# Reading a nanobody interface on a PadR-type regulator, one replacement at a time

The target is the transcription regulator PadR N-terminal domain-containing protein from Candidatus Bathyarchaeota. PadR-family proteins are DNA-binding regulators of transcription. The binder is a nanobody, a single antibody domain that contacts its target mainly through three loops, CDR1, CDR2 and CDR3.

Target: MENKFVRQIRRRLVKNFLDTIFLSELKKNQPQSAYALMNLVHRKFGFLISAGTVYALLYSMERKELVKGEISENKRIYRLTKKGKETIDIILKTKEEILQYAKTVF

Starting binder: EVQLVESGGGLVQPGGSLRLSCAASGYTSSIDLMGWYRQAPGKGREFVAAILSGGGTFYADSVKGRFTISRDNSKNTVYLQMNSLRAEDTAVYYCAAEVFASGGYIYWGQGTQVTVSS

This is the structural model for those sequences.
């Protein structure tokens, strides 16, 4: 049984790294729709995020040139751009350094 | 199933304005995002603007500051106010409604022609 406070912290972590999570998942399996990405977060982390949150994030990531959306089979699907792939590759390569920094915060 | 009916297209001079309307009917309570795409001759269908049922809006860079999308949820109608129109805005404009629960399926209207010409 998970403490209510720990569950809240887990949810905050997922929400604050949702862009990184989307980049990571697209690296593994692309293209994906907004709906597929929302469902993946729900299956993997146990949180249901709203359609609005998913669309707002994907729009922002597209403006930052990290992903590109296109219409296929009456759905909008997303792929990593070259910049998006480079970004997630750098993040994954420096993951241990990021984790060590997080330990200094608490 | 969702049906979309566009109106408001036409011929306008550069610098002019048009207001497009799109009325949704059918299974409309399921629509999460409504918006507009456009297709110029010989080009693919490109995103113009969209609005969430909760009111958040998104715009293509090429229309930001000139076009305004709005939604009347009580009438299931979306509007696109197009100001400062340019020749490059000439296209068929399609209303789109996206239903998240249907796997993100997009319903399309039949399109309305917008022509910006001297």
């Amino acid at each position: 049984m998970e403490n209510k406070f720990v569950r809240q912290i887990r949810r905050r972590l997922v929400k604050n790294f949702l862009d990184t999570i989307f980049l990571s998942e697209l690296k593994k399996n692309q293209p994906q729709s907004a709906y597929a990405l929302m469902n993946l977060v729900h299956r993997k982390f146990g949180f249901l995020i709203s359609a609005g949150t998913v669309y707002a994030l994907l729009y922002s990531m597209e403006r930052k040139e990290l992903v590109k959306g296109e219409i296929s089979e009456n759905k909008r699907i997303y792929r990593l751009t070259k910049k998006g792939k480079e970004t997630i590759d750098i993040i994954l390569k420096t993951k241990e350094e990021i984790l060590q920094y997080a330990k200094t915060v608490f | 199933e969702v049906q979309l009916v566009e109106s408001g297209g036409g011929l306008v001079q550069p610098g002019g304005s048009l207001r497009l309307s799109c009325a949704a009917s059918g299974y409309t309570s399921s629509i999460d995002l409504m918006g507009w795409y456009r297709q110029a001759p010989g080009k693919g269908r490109e995103f113009v603007a969209a609005i969430l049922s909760g009111g958040g809006t998104f715009y293509a860079d090429s229309v930001k500051g000139r076009f305004t999308i709005s939604r009347d949820n009580s009438k299931n109608t979306v509007y696109l106010q197009m100001n400062s129109l340019r020749a490059e805005d000439t296209a068929v404009y399609y209303c789109a409604a996206e239903v998240f629960a249907s796997g993100g399926y997009i319903y399309w209207g039949q399109g309305t022609q917008v022509t910006v010409s001297s």

Structures and outcomes alike are computed here, not measured, and whether any of these designs really binds is unknown. Residue numbers simply count along each chain as shown.

## The site

The target offers a helical surface running from Ala34 to Arg63, with Tyr35, Met38, Ala51, Tyr55 and Tyr59 as its main nonpolar and aromatic features. Beside it lies a more polar edge: Asn74 in a loop, and Ile71, Lys75 and Arg76 in strands.

In the starting model, the binder's Phe100 (CDR3) sits among Ala34, Tyr35, Met38, Ala51 and Tyr55. Phe58 (CDR2) covers Ala56 and Tyr59, and Asp32 (CDR1) rests on Ala51. At the polar edge, Tyr105 and Trp108 hydrogen-bond to Asn74, Ile106 pairs with Asn74 backbone to backbone, and Tyr37 hydrogen-bonds to Arg76.

Each variant below is compared with the parent, the best design so far. A replacement is carried forward only if its variant becomes the new parent.

## F58M with G104M

Problem: In the parent, Phe58 (CDR2) packs against the target's Ala56 and Tyr59, while Gly104 (CDR3) only grazes Tyr35, Asn74 and Lys75. Suppose someone swapped in F58M and G104M together. Would that be an upgrade for binding?

Solution: No, a large predicted downgrade, and the parent stays. The model does not settle on a reliable placement, so there are no new contacts to read. One replacement removes an aromatic ring and the other adds bulk; the pair cannot say which matters more.

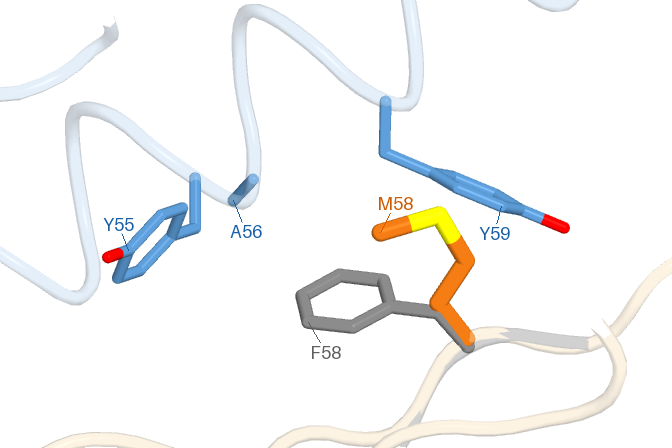
Close-up of F58M laid onto the parent's pose, with the old side chain gray, the new one orange and the target's Tyr55, Ala56 and Tyr59 blue. These views use one predicted model apiece and draw its polar contacts as dashes; only those that persist from model to model count as bonds in the text.

## D32F with F100L

Problem: Asp32 (CDR1) packs on Ala51, and Phe100 (CDR3) fills the space between Ala34, Tyr35, Met38, Ala51 and Tyr55. Does the variant with D32F and F100L retain less affinity for the target than the parent?

Solution: Yes, it is predicted to retain less, so the parent stays. Phe32 now reaches Tyr55 as well as Ala51, but Leu100 keeps only Ala51, and the binder's Leu52 loses Tyr55. The smaller Leu100 probably fills its surroundings less well, though the two replacements are not separated.

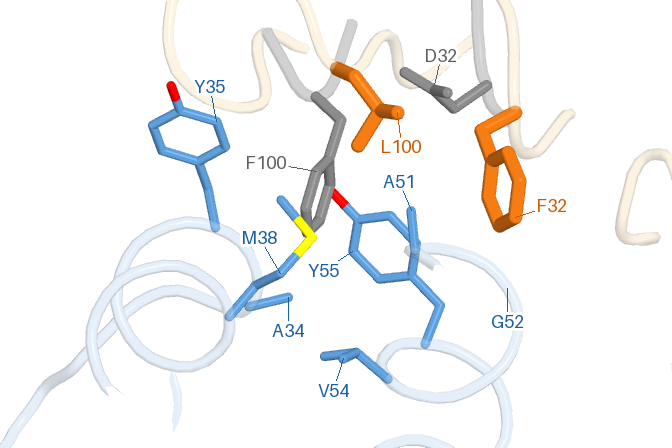
Close-up of D32F and F100L near the target's Ala34, Tyr35, Met38, Ala51, Gly52, Val54 and Tyr55.

## G103L

Problem: Gly103 (CDR3) has no side chain and merely brushes the target's Ser33, Tyr35 and Lys75. Characterise the effect of G103L on binding to the target.

Solution: Unfavourable: binding is predicted to suffer, and the parent stays. Yet Leu103 packs on Tyr35, and its backbone hydrogen-bonds to Lys75. The contacts look richer, so they do not explain the result.

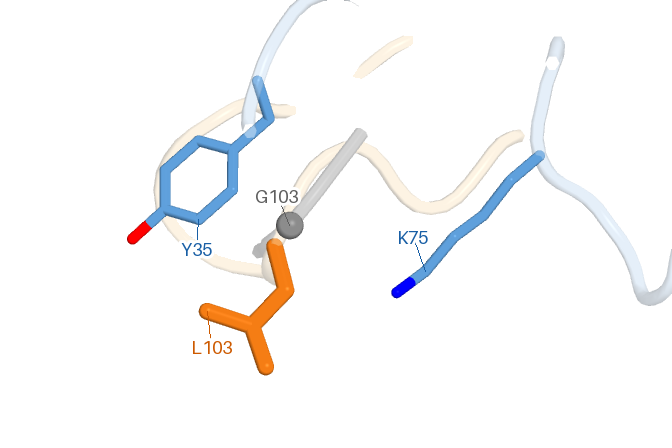
Close-up of G103L near the target's Tyr35 and Lys75.

## D32M with G104Q

Problem: Asp32 still rests on Ala51, and Gly104 still grazes Tyr35, Asn74 and Lys75. If D32M and G104Q went into the binder, would the complex with the target be more or less stable?

Solution: Less stable, according to the prediction; the parent stays. Met32 packs on Ala51 and Tyr55. The Gln104 side chain hydrogen-bonds to Tyr55 and to the backbone of Ala34 and Tyr35. Meanwhile Glu98 loses its hydrogen bond to Tyr55 and Phe100 loses Ala34. Perhaps the larger residue at 104 disturbs its neighbours, but D32M may share the blame.

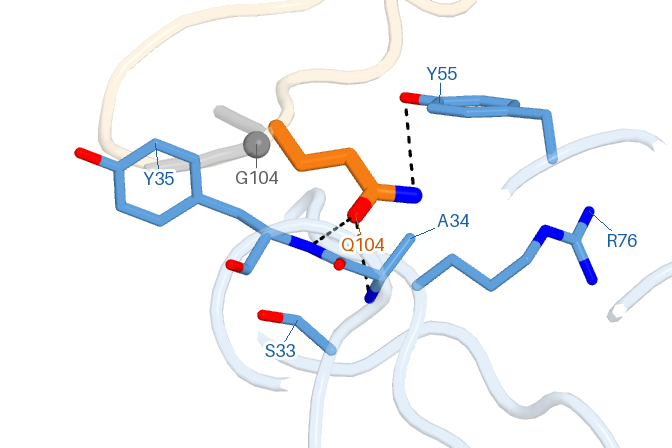
Close-up of G104Q near the target's Ser33, Ala34, Tyr35, Tyr55 and Arg76.

## Y59R

Problem: The binder's own Tyr59 (CDR2) has no steady contact with the target. Suppose someone swapped in Y59R. Would that be an upgrade for binding?

Solution: No, more of a wash in the prediction, and the parent stays. Arg59 only skims the target's Arg63. Both side chains are positively charged, so little attraction would be expected there.

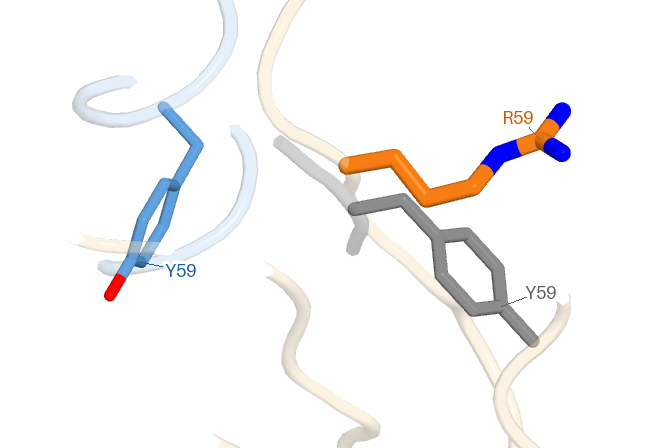
Close-up of Y59R near the target's Tyr59.

## D32W

Problem: Asp32 in CDR1 packs on Ala51, beside the ground that Phe100 covers. Does the D32W variant retain less affinity for the target than the parent?

Solution: Yes, it is predicted to retain far less, and the parent stays. Trp32 packs on both Ala51 and Tyr55, but Phe100 gives up Ala34 and Tyr55. A likely reading is that the bulky ring gains its contacts at Phe100's expense.

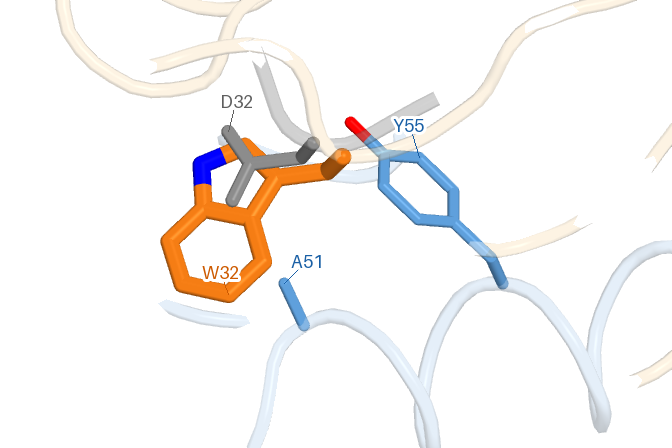
Close-up of D32W near the target's Ala51 and Tyr55.

## A101L

Problem: Ala101 (CDR3) lies at the edge of the interface, just touching the target's Tyr35. Characterise the effect of A101L on binding to the target.

Solution: Neutral: predicted binding is essentially unaltered, and the parent stays. Leu101 touches Tyr35 as lightly as Ala101 did, so the added nonpolar bulk apparently finds little to cover.

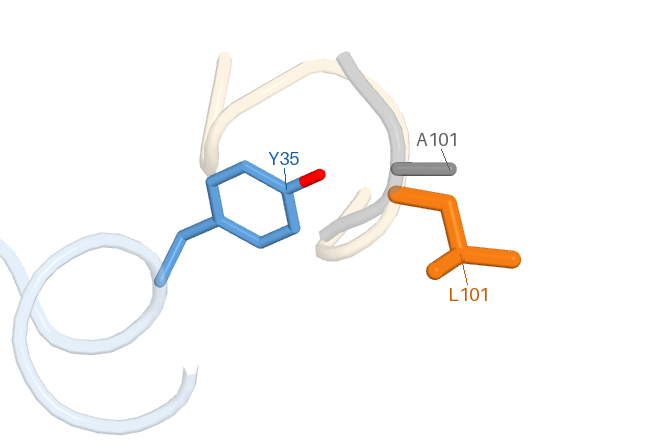
Close-up of A101L near the target's Tyr35.

## G104A

Problem: Gly104 (CDR3) grazes Tyr35, Asn74 and Lys75. If G104A went into the binder, would the complex with the target be more or less stable?

Solution: More stable, the model predicts, and this variant becomes the parent, carrying Ala104 forward. Ala104 lightly touches Ala34, Tyr35, Tyr55, Asn74 and Lys75. Elsewhere, Asp32 gains Tyr55, Phe47 gains Arg63 and Ala50 gains Tyr59, while Leu52 loses Gly52 and Tyr55, and Glu98 loses its hydrogen bond to Tyr55. Alanine probably suits this spot because it adds a little nonpolar surface without much bulk.

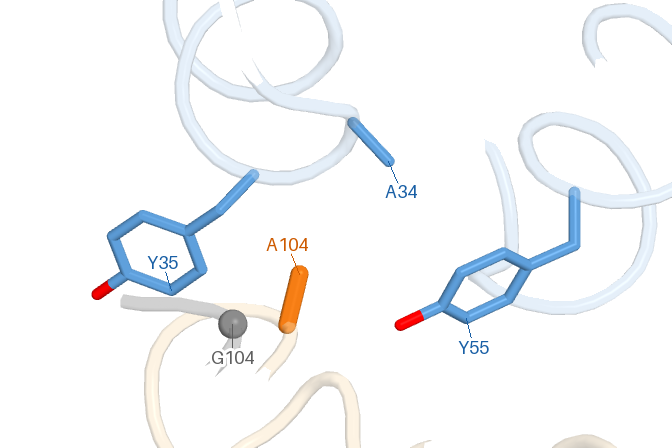
Close-up of G104A near the target's Ala34, Tyr35 and Tyr55.

## A50T with G103E

Problem: In the new parent, Ala50 (CDR2) packs on the target's Tyr59, and Gly103 (CDR3) grazes Tyr35 and Lys75. Suppose someone swapped in A50T and G103E. Would that be an upgrade for binding?

Solution: No, a large predicted downgrade, and the parent stays. The model gives no trustworthy placement. A negative Glu103 near Lys75 might sound attractive, but the prediction offers no support for that idea, and the two replacements cannot be told apart.

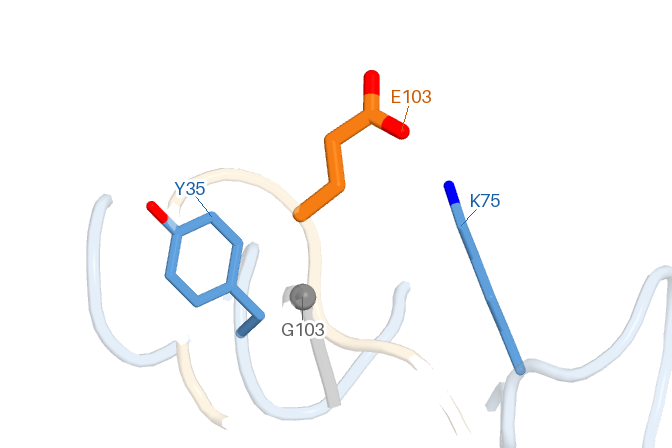
Close-up of G103E near the target's Tyr35 and Lys75.

## F100K

Problem: Phe100 (CDR3) packs on Tyr35, Met38, Ala51 and Tyr55. Does the F100K variant retain less affinity for the target than the parent?

Solution: Yes, far less is the prediction, so the parent stays. No dependable pose emerges. The likely reason is polarity: a charged lysine is a poor substitute for a ring among mostly nonpolar and aromatic neighbours.

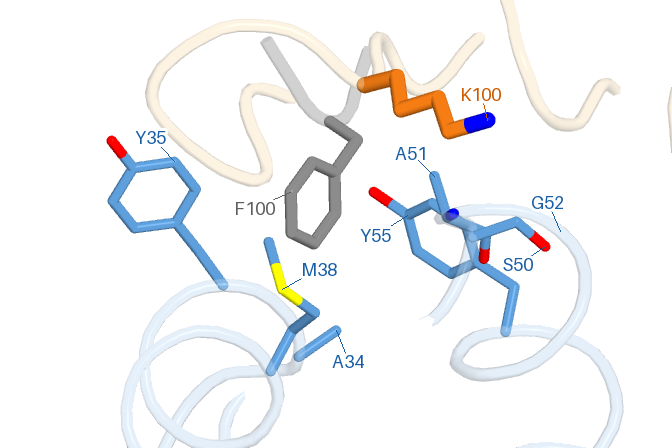
Close-up of F100K laid onto the parent's pose, near the target's Ala34, Tyr35, Met38, Ser50, Ala51, Gly52 and Tyr55.

## I106Q

Problem: Ile106 (CDR3) packs on Asn74 and Lys75 and shares a backbone-to-backbone hydrogen bond with Asn74. Characterise the effect of I106Q on binding to the target.

Solution: Strongly unfavourable: binding is predicted to suffer badly, and the parent stays. The modelled complex is too uncertain to show what Gln106 does. Losing a nonpolar side chain that packs here is a plausible cause.

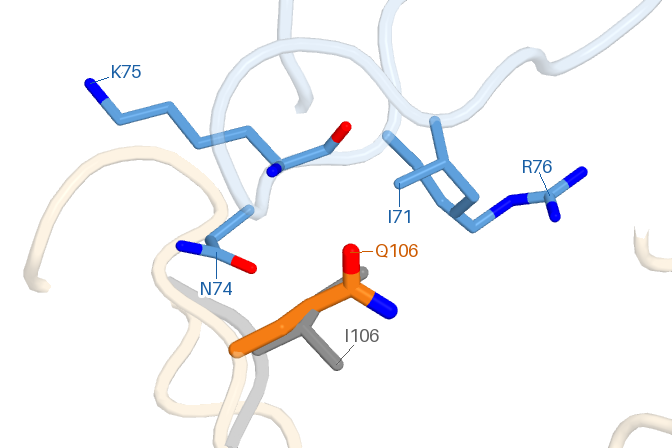
Close-up of I106Q laid onto the parent's pose, near the target's Ile71, Asn74, Lys75 and Arg76.

## F58Q with G103I

Problem: Phe58 (CDR2) now packs on Ala56, Tyr59 and Ser60, and Gly103 (CDR3) grazes Tyr35 and Lys75. If F58Q and G103I went into the binder, would the complex with the target be more or less stable?

Solution: Much less stable, by prediction; the parent stays. Again the model cannot place the binder with confidence. Phe58 has now been replaced twice with poor results, each time alongside a second replacement, so its importance is suggested rather than isolated.

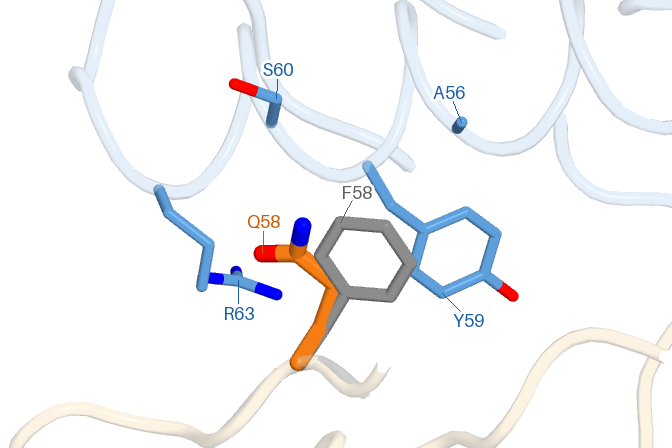
Close-up of F58Q laid onto the parent's pose, near the target's Ala56, Tyr59, Ser60 and Arg63.

## D32N

Problem: Asp32 (CDR1) packs on Tyr55 in this parent. Asparagine is nearly the same size but uncharged. Suppose someone swapped in D32N. Would that be an upgrade for binding?

Solution: No, a predicted downgrade, and the parent stays. Asn32 only brushes Ala51 and Tyr55. Leu52 regains Gly52 and Tyr55, and Glu98 regains its hydrogen bond to Tyr55, but Phe47 loses Arg63, Ala50 loses Tyr59 and Leu52 loses Ala56. With size nearly constant, the negative charge seems to matter, although the contacts show no charged partner for it.

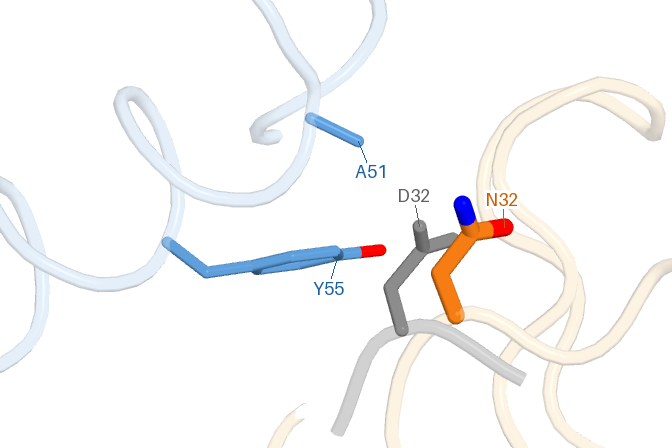
Close-up of D32N near the target's Ala51 and Tyr55.

## A104M

Problem: Ala104 (CDR3) lightly touches Ala34, Tyr35, Tyr55, Asn74 and Lys75. Does the A104M variant retain less affinity for the target than the parent?

Solution: Yes, far less in the prediction, and the parent stays. No pose can be trusted. Here methionine is tested at 104 by itself, and its greater size is the likely problem.

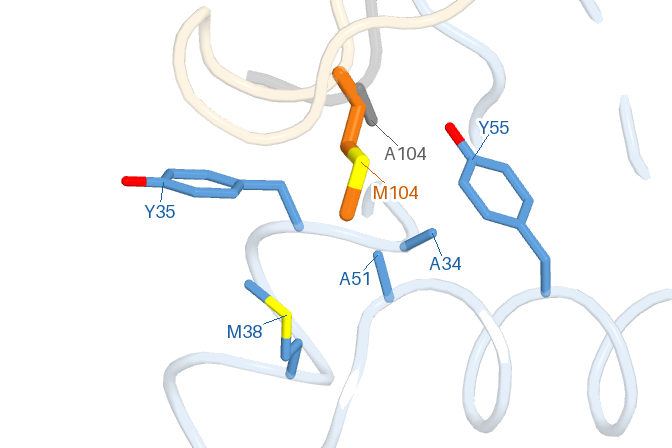
Close-up of A104M near the target's Ala34, Tyr35, Met38, Ala51 and Tyr55.

## F100D

Problem: Phe100 (CDR3) still packs on Tyr35, Met38, Ala51 and Tyr55. Characterise the effect of F100D on binding to the target.

Solution: Strongly unfavourable: predicted binding drops sharply, and the parent stays. The model finds no convincing pose. As with lysine, a charged side chain probably fits these surroundings badly, whichever sign it carries.

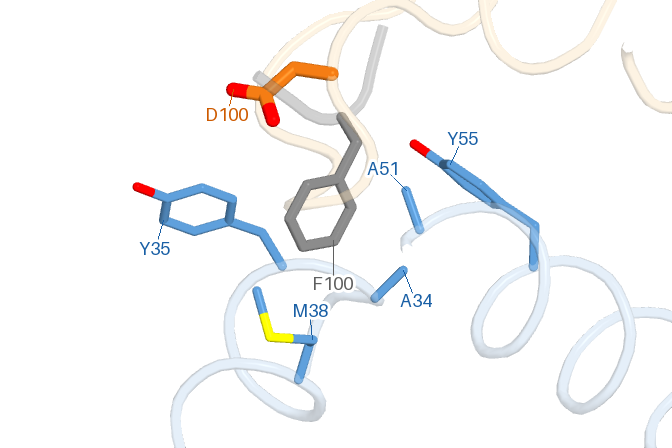
Close-up of F100D laid onto the parent's pose, near the target's Ala34, Tyr35, Met38, Ala51 and Tyr55.

## F100M

Problem: The same Phe100, with the same four neighbours, meets an uncharged, nonaromatic side chain. If F100M went into the binder, would the complex with the target be more or less stable?

Solution: More stable, the model predicts, and this variant becomes the parent, with Met100 joining Ala104. Met100 keeps all four neighbours and adds Ala34 and Val54. Asp32 also gains Ala51, and Tyr37 gains a hydrogen bond to the target's Tyr59. A long nonpolar side chain appears to suit this spot, with no ring required.

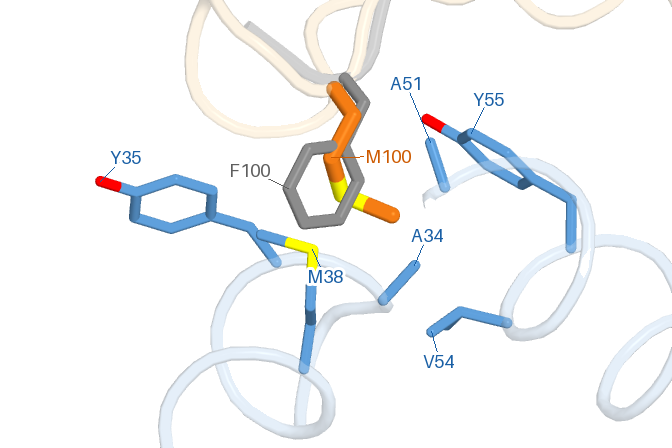
Close-up of F100M near the target's Ala34, Tyr35, Met38, Ala51, Val54 and Tyr55.

## D32Y

Problem: Asp32 (CDR1) now packs on both Ala51 and Tyr55. Suppose someone swapped in D32Y. Would that be an upgrade for binding?

Solution: No, a large predicted downgrade, and the parent stays. The binder has no reliable placement in the model. Tyrosine removes the negative charge and adds a large ring, and either change could contribute.

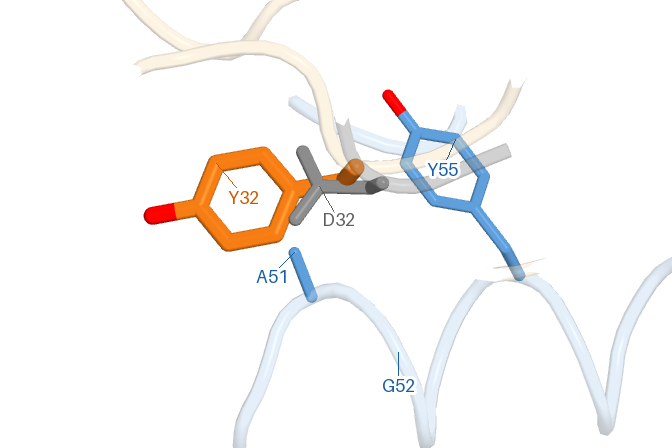
Close-up of D32Y near the target's Ala51, Gly52 and Tyr55.

## L33V with S102R

Problem: Leu33 (CDR1) packs on the target's Tyr59, while Ser102 (CDR3) has no steady target contact. Does the variant with L33V and S102R retain less affinity for the target than the parent?

Solution: No, it is predicted to hold more, and it becomes the parent with both replacements. Val33 packs on Tyr55 and Tyr59, whereas Arg102 still has no steady contact. Leu52 gains Tyr55 and Phe58 gains Arg63; Asp32 loses Ala51, Phe58 loses Ala56 and Tyr37 loses its hydrogen bond to Tyr59. Val33's added contact may help, but the pair leaves the credit undivided.

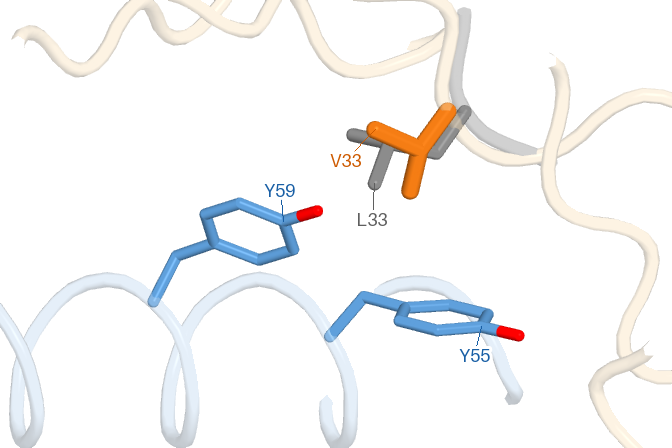
Close-up of L33V near the target's Tyr55 and Tyr59.

## The best design

This last parent is the overall best. It differs from the start by L33V, F100M, S102R and G104A, and it is predicted to be far better, with a confidently modelled interface.

Final binder: EVQLVESGGGLVQPGGSLRLSCAASGYTSSIDVMGWYRQAPGKGREFVAAILSGGGTFYADSVKGRFTISRDNSKNTVYLQMNSLRAEDTAVYYCAAEVMARGAYIYWGQGTQVTVSS

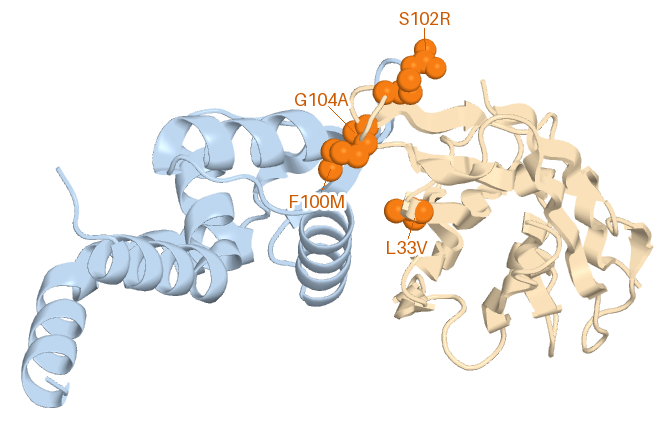
The whole final complex, with the target pale blue, the binder pale orange and the side chains that differ from the start shown as orange spheres.

## What this target wants from a binder

The predictions favor a long, uncharged, nonpolar side chain at position 100, reaching into the patch formed by Ala34, Tyr35, Met38, Ala51, Val54 and Tyr55. Methionine does better than phenylalanine there, and lysine and aspartate do much worse. Leucine appeared only alongside D32F, so its own effect stays open.

Position 104 favors something small. Alanine improves on glycine, while methionine is clearly unfavorable in its isolated test. Glutamine also fared poorly, but in company with D32M.

Position 32 favors aspartate. Asparagine, tryptophan and tyrosine all lose ground on their own, and phenylalanine and methionine do so in pairs. Extra contact with Ala51 or Tyr55 does not rescue them.

Position 106 favors nonpolar isoleucine over glutamine, beside Asn74 and Lys75. At 103, leucine is worse than glycine, and the paired trials with glutamate and isoleucine give no reason to leave glycine. An aromatic residue at 58, against the target's Tyr59, looks worth keeping, though no trial isolates it. Valine at 33 is promising with the same caution.

Tyr37, Tyr105 and Trp108 keep their modelled hydrogen bonds at the polar edge from start to finish; they were never varied, so their value is inferred from contacts alone. One blemish remains: the binder's Asp61, which began in a salt bridge with Arg63, ends near the target's Glu65, a like charge that would be expected to repel it.

The broader lesson is that more contacts do not guarantee a better prediction. What counts is whether a side chain's size, charge and polarity suit its surroundings without costing its neighbours theirs.